# Mutating a nanobody against a winged helix DNA-binding protein

The target was a winged helix DNA-binding protein from Nitrososphaerota.

Target sequence: MEDYLEVVYELVRRKGYATTVDISDYLNVSSPSVTSMMKKLDEKGFLRYEKYRGMSLTDEGIEVAKAMHKRHGILADFFRMIGVQNDIANEDAEGIEHHLHPETLKKLEEFVNSHKLAEKT

Starting nanobody, numbered sequentially along the chain: QVQLQESGGGLVQAGGSLRLSCAVSGITASDYMMYWYRQAPGKQRELVAIIFIDGSTRYADSAKGRFTISRDNTKNTVYLQMDNLKPEDTAVYYCNAEHDYDQYWGQGTQVTVSS

Here is the predicted structure of the unmutated complex.
């Protein structure tokens, strides 16, 4: 779910529109699966379909997409801080970002931010 | 039942022109986002042009200035005018209609540009 919102956010931000084909190619999932998920996200109030833009995020959908982007960054930063190479850090962050409880993520964010301040000083 | 039928493809020399047509039945083309895609052998499918429900258009960088998408609402048909064709434009061209996340595809028409 969140992966789909993040992809839509990125596509619209970058080029002003998103198509079902773009999402299918980006996530490597079938077009029927994309259609099913997009309809579910619309029903939940994260997407809408506009006649002059196609699919777009609601304000609620944008918040979720931004939160996912930030979560990825925090995880990748943590992995780099413990010595993981950049490419591996990004792959591992992508792999686990949906599996953390909010408390764990909050503690990781606090840790990363505190260590960034220490490095600068 | 919804059908999209492409036509107008064929063999053309570089620098030439073709007009592709997408005859639409079972839906009203002006109620849908209408797209032209193409796929060359061994490559990913790529967007060529969009005509939005309101009639505004957008083009891929590879198509800008050479291709024009248009719609004739009285014939329920979408067109792709392709000018100054290059060998790199060789592909199967597909018409696509999208509304409310649902998609309909044509079977494609081959365009071959010889040098």
């Amino acid at each position: 779910m969140e992966d789909y919102l993040e992809v839509v956010y990125e596509l619209v931000r970058r080029k002003g529109y998103a198509t079902t084909v773009d999402i299918s190619d980006y996530l490597n999932v079938s077009s029927p699966s994309v259609t099913s998920m997009m309809k579910k996200l619309d029903e939940k109030g994260f997407l809408r379909y506009e006649k002059y833009r196609g699919m777009s995020l609601t304000d609620e959908g944008i918040e979720v997409a931004k939160a996912m982007h930030k979560r990825h960054g925090i995880l990748a930063d943590f992995f780099r801080m413990i010595g993981v190479q950049n490419d591996i850090a990004n792959e591992d962050a992508e792999g686990i970002e949906h599996h953390l409880h909010p408390e764990t993520l909050k503690k990781l964010e606090e840790f990363v931010n505190s260590h960034k301040l220490a490095e600068k000083t | 039942q919804v059908q999209l039928q492409e036509s107008g493809g064929g063999l053309v020399q570089a620098g030439g022109s073709l007009r592709l047509s997408c005859a639409v039945s079972g839906i009203t083309a002006s109620d849908y986002m209408m797209y032209w895609y193409r796929q060359a052998p061994g490559k990913q499918r790529e967007l060529v042009a969009i005509i939005f429900i309101d009639g505004s258009t957008r083009y891929a960088d590879s198509a800008k200035g050479r291709f024009t998408i248009s719609r004739d609402n009285t014939k329920n048909t979408v067109y792709l005018q392709m000018d100054n064709l290059k060998p790199e434009d060789t592909a199967v061209y597909y018409c696509n209609a999208e509304h409310d996340y649902d998609q309909y595809w044509g079977q494609g028409t081959q365009v071959t540009v010889s040098s």

Every structure and every verdict on binding here came from computation, not measurement.

## 1. D100I + Y101F

The CDR3 mutations D100I + Y101F made predicted affinity far lower than that of the starting nanobody, which remained the incumbent. Binder D100 had only grazed the target, but Y101 had nestled against target M38, K39, D42, Y49 and M55, hydrogen bonding to D42 and the R48 backbone. Phenylalanine lacks the hydroxyl for those bonds, a plausible cost, although the design gave no reliable pose and neither mutation was tested alone.

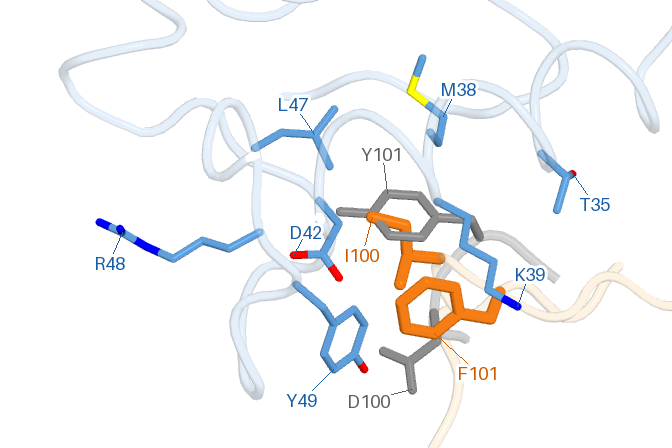
Y101F and D100I near target residues including K39, D42 and Y49, with old side chains gray, new ones orange and target residues blue. In every panel, a dashed line is a polar contact in that particular model; the text counts only contacts that most of the models share.

## 2. I53V + S56M

With I53V + S56M in CDR2, predicted affinity was higher, and this design became the incumbent. Binder position 53 shifted its packing and its backbone-to-backbone hydrogen bond from target K51 to Y52. Binder S56 had lacked a steady partner, whereas the longer methionine reached target R53, which also gained a salt bridge with binder D54. A better fit around this target loop probably helped, but the credit belonged to the pair.

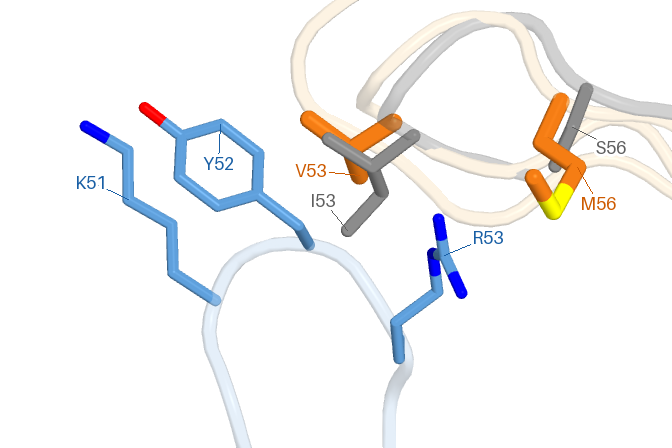
I53V and S56M beside target K51, Y52 and R53.

## 3. Y35W + D100S

Predicted affinity fell far below the incumbent's with Y35W + D100S. In CDR1, Y35 had rested on target T19, while D100 in CDR3 had only brushed target K39 and Y49. Tryptophan may have been too bulky, or the aspartate may have supported the loop's shape; no dependable pose emerged to settle it.

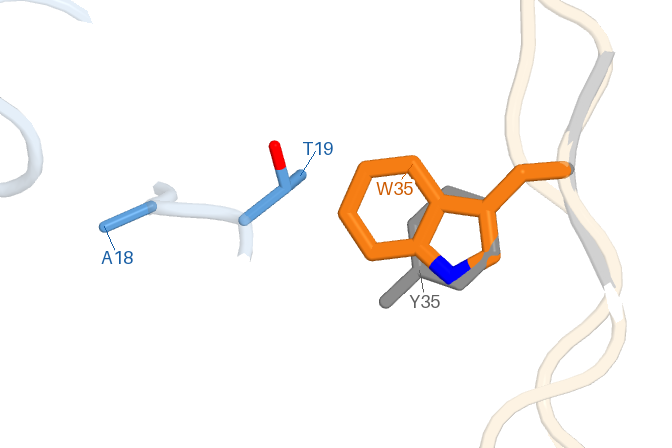
Y35W laid onto the earlier design's pose, near target A18 and T19.

## 4. F52V + D102N

F52V + D102N gave much lower predicted affinity. The CDR2 ring of F52 had lain against target R53, and D102 in CDR3 had formed a salt bridge with target K39. Valine has less reach and asparagine has no charge, so either could have hurt, but the complex could not be modelled with confidence.

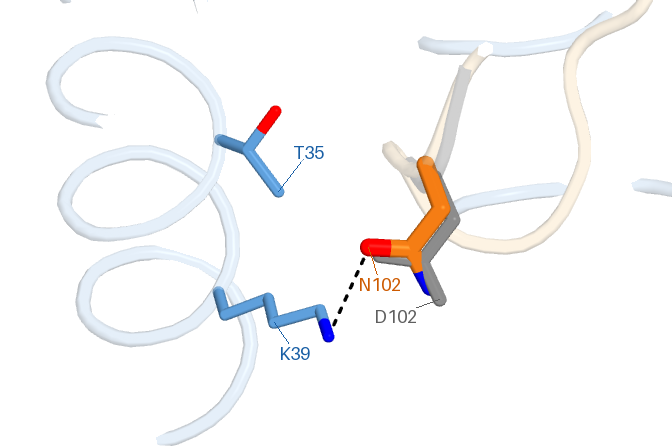
D102N with target T35 and K39.

## 5. Q103L

Predicted affinity was lower after Q103L in CDR3. Glutamine had hydrogen bonded to target T20; leucine packed against T20 and V21 but could not supply that bond. Binder E98 gained a hydrogen bond to T20, while binder V53 and R58 lost theirs to the target backbone. Extra hydrophobic contact apparently did not repay the polar losses.

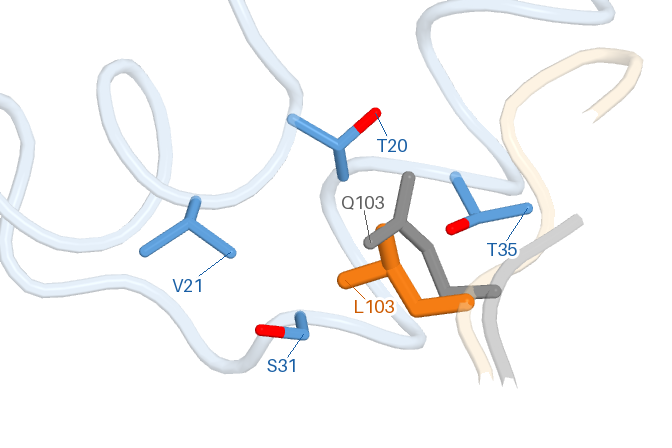
Q103L among target T20, V21, S31 and T35.

## 6. D54S + E98R

Combining D54S + E98R lowered predicted affinity sharply. D54 in CDR2 had paired with the positive charge of target R53, and E98 in CDR3 had hydrogen bonded to target Y49. Serine cannot form that salt bridge, and arginine adds length while reversing the charge. Either was a possible cause, and no trustworthy pose showed which.

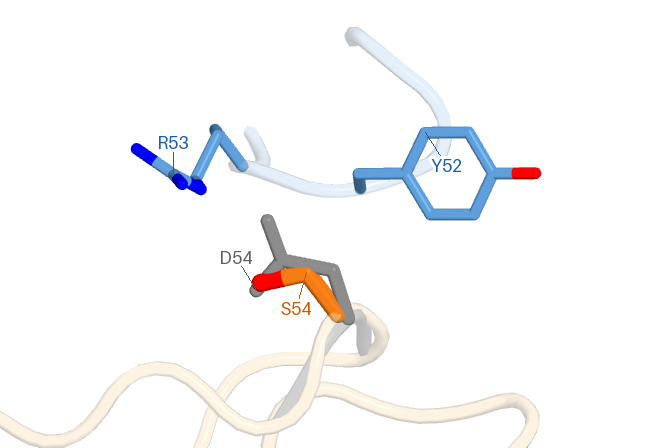
D54S laid onto the earlier design's pose, beside target Y52 and R53.

## 7. Y101W

On its own, Y101W in CDR3 left predicted affinity far lower. The tyrosine had combined broad packing with hydrogen bonds to target D42 and the backbones of R48 and Y49. With no credible new pose, the explanation remained an inference: this site between helix and strand seemed unsuited to a larger ring without the hydroxyl.

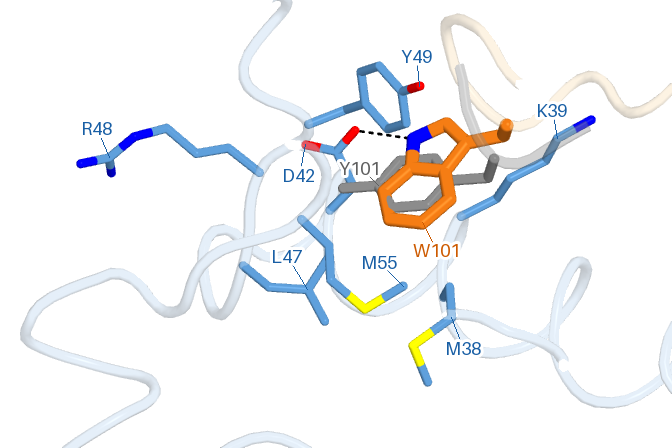
Y101W amid target residues including M38, D42, Y49 and M55.

## 8. N96G

N96G, at the base of CDR3, raised predicted affinity and was carried into the new incumbent. Neither asparagine nor glycine touched the target steadily. Elsewhere, binder Y35 gained packing with target V21, and binder Y37 and Q44 gained hydrogen bonds to target D22 and the D25 backbone, respectively, while binder M33, R58 and E98 gave up contacts. Glycine may have let the loop settle differently, an indirect effect that the contacts could not establish.

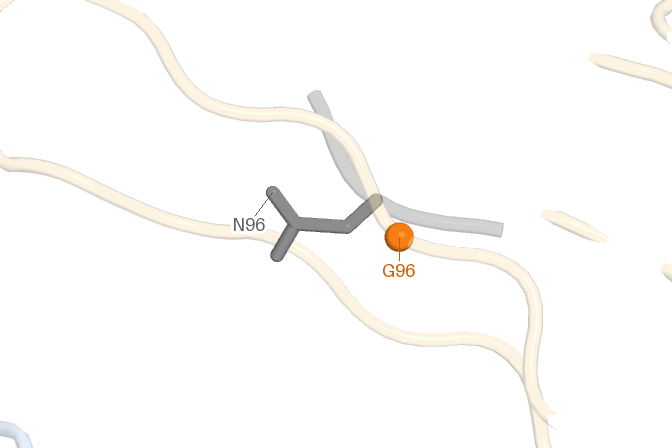
N96G, with no target residue close enough to be drawn.

## 9. E98D + Y101F

The CDR3 design E98D + Y101F had far lower predicted affinity than the incumbent. The shorter D98 still hydrogen bonded to target T20 but no longer packed against T19 or T20. F101 kept most of the ring's packing yet lost the hydrogen bonds to target D42 and the R48 and Y49 backbones. Binder D100 also came near the like charge of target D42. Both reach and the hydroxyl plausibly mattered, though their effects were not separated.

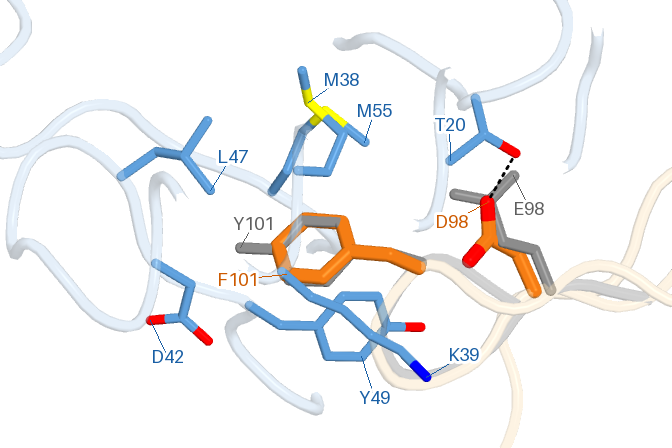
Y101F and E98D near target residues including T20, D42 and Y49.

## 10. Y32L + D102L

Higher predicted affinity made Y32L + D102L the next incumbent. Position 32 in CDR1 had no lasting target contact before or after. In CDR3, position 102 traded its salt bridge with target K39 for packing against target T35. Binder V53, E98 and Q103 gained contacts, while binder Y35 and Y37 lost some. Exposed salt bridges often contribute little because water competes for the charges, so the trade may have been favorable, but Y32L could also have contributed.

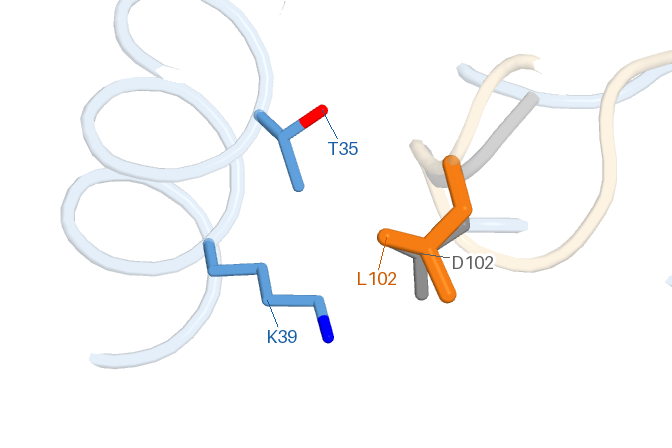
D102L beside target T35 and K39.

## 11. F52A

F52A in CDR2 sent predicted affinity far lower. Phenylalanine had packed against target Y17 and R53, whereas alanine only skimmed target Y52. Neighboring binder V53 also lost its backbone hydrogen bond to that tyrosine. New framework contacts did not compensate, suggesting that the ring both filled space and positioned CDR2.

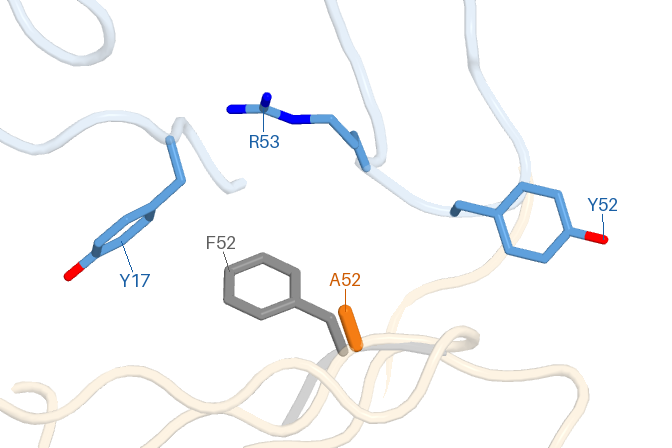
F52A with target Y17, Y52 and R53.

## 12. D100F + Y101H

For D100F + Y101H in CDR3, predicted affinity was much lower, and no convincing pose was found. Histidine is polar and aromatic, but probably too short to reproduce tyrosine's bonds to target D42 and the nearby strand. A bulky phenylalanine in place of the lightly engaged binder D100 may also have hurt.

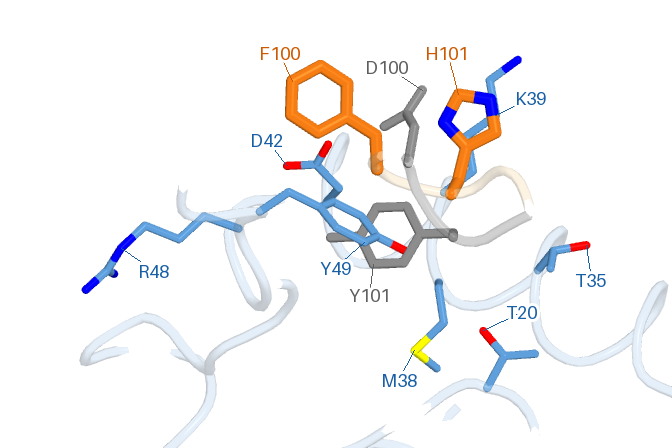
Y101H and D100F near target residues including K39, D42, R48 and Y49.

## 13. Y35F

Predicted affinity was essentially unchanged by Y35F in CDR1, so the incumbent stayed. Both rings lay against the hydrophobic side chain of target V21. The hydroxyl had made no hydrogen bond to the target, which probably explained why it was dispensable.

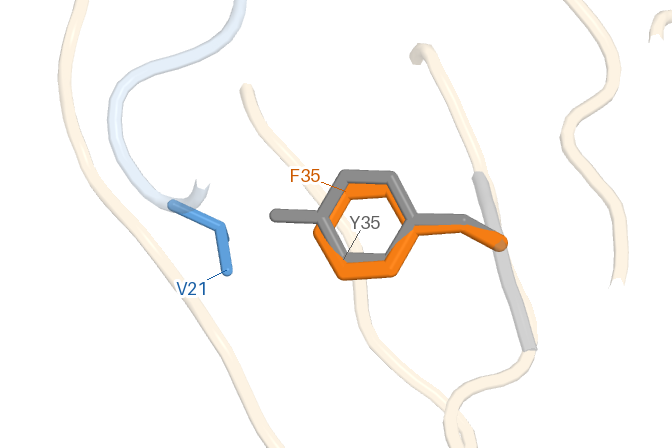
Y35F next to target V21.

## 14. V53T

V53T in CDR2 left predicted affinity about level and was not kept. Valine had packed against target K51 and Y52 and shared a backbone hydrogen bond with Y52. The similarly sized threonine bonded to the K51 backbone instead, and binder Y101 lost its packing with target T20. The new polar contact may have roughly offset the losses.

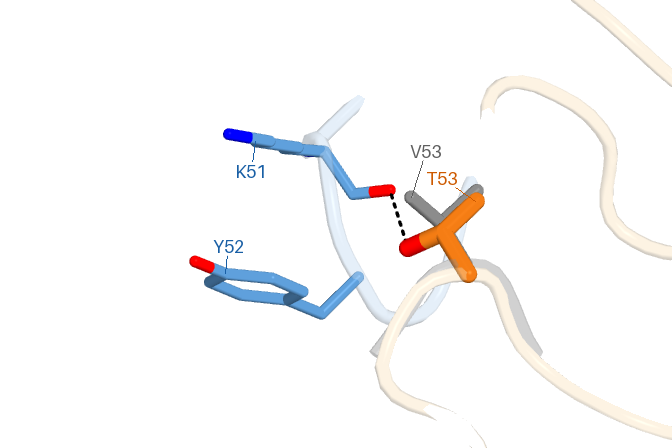
V53T alongside target K51 and Y52.

## 15. L102P

Lower predicted affinity followed L102P in CDR3. Proline kept the contact with target T35 and added packing with K39, but adjacent binder Y101 lost its hydrogen bonds to target T35 and the R48 backbone. Proline restricts backbone geometry and probably pulled its neighbor out of alignment.

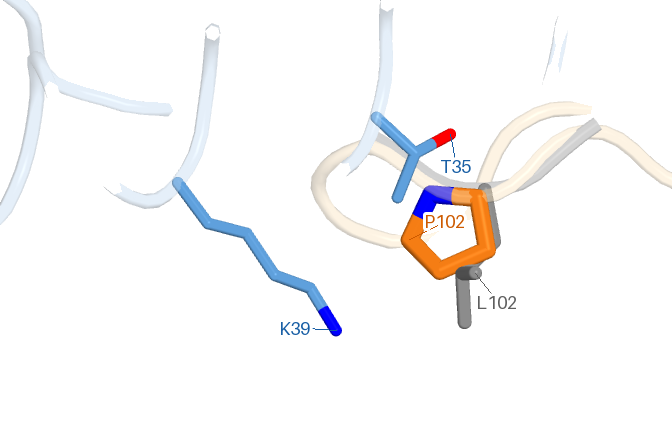
L102P near target T35 and K39.

## 16. D100Y + Y101P

D100Y + Y101P brought predicted affinity far below the incumbent's. Proline removed the CDR3 ring and hydroxyl that had engaged target M38, D42 and Y49, and a tyrosine placed one position earlier apparently could not stand in. The lack of a reliable pose left the details uncertain.

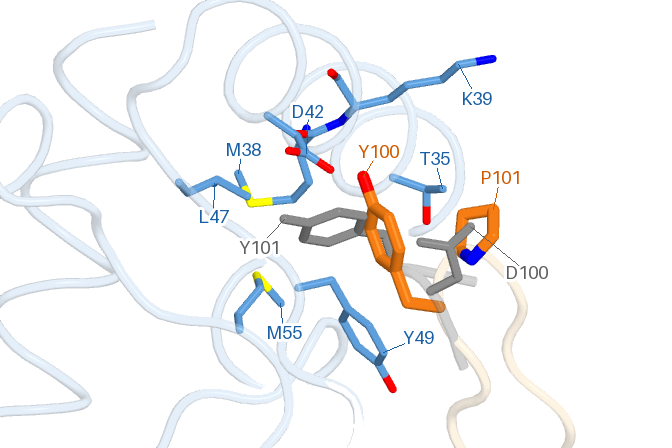
Y101P and D100Y with target residues including M38, K39, D42 and Y49.

## The resulting nanobody

The best overall was design 10, carrying Y32L + I53V + S56M + N96G + D102L. Its predicted affinity was far higher than the starting nanobody's, and its interface was modelled with moderate confidence.

Final sequence: QVQLQESGGGLVQAGGSLRLSCAVSGITASDLMMYWYRQAPGKQRELVAIIFVDGMTRYADSAKGRFTISRDNTKNTVYLQMDNLKPEDTAVYYCGAEHDYLQYWGQGTQVTVSS

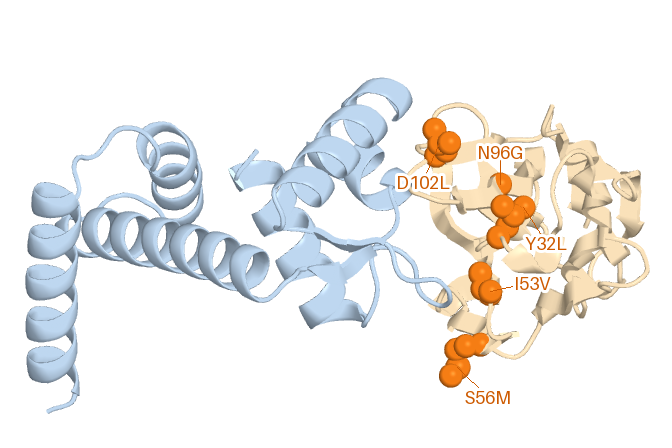
The whole final complex, with the target pale blue, the binder pale orange and side chains that differ from the start as orange spheres.

## What this target wanted from a binder

In CDR3, the predictions favored tyrosine at 101, with its ring against target M38, Y49 and M55 and its hydroxyl within reach of D42 and the strand backbone. They also favored long polar side chains at binder E98 and Q103 around target T20. Leucine at 102 and glycine at 96 completed the preferred loop, although only the glycine's gain was isolated.

In CDR2, the predictions favored a large ring at 52 against target Y17 and R53, and accepted valine or threonine at 53. The best design also engaged target R53 through acidic D54 and flexible M56. Binder aromatics at 35, 37 and 105 covered target V21, with phenylalanine serving as well as tyrosine at 35.

The predictions argued against replacing binder Y101, shrinking F52, or putting leucine at 103 or proline at 102. Mutations at binder D54, E98 and D100, like tryptophan at 35, appeared only in unfavorable pairs, so they warranted caution without being individually to blame.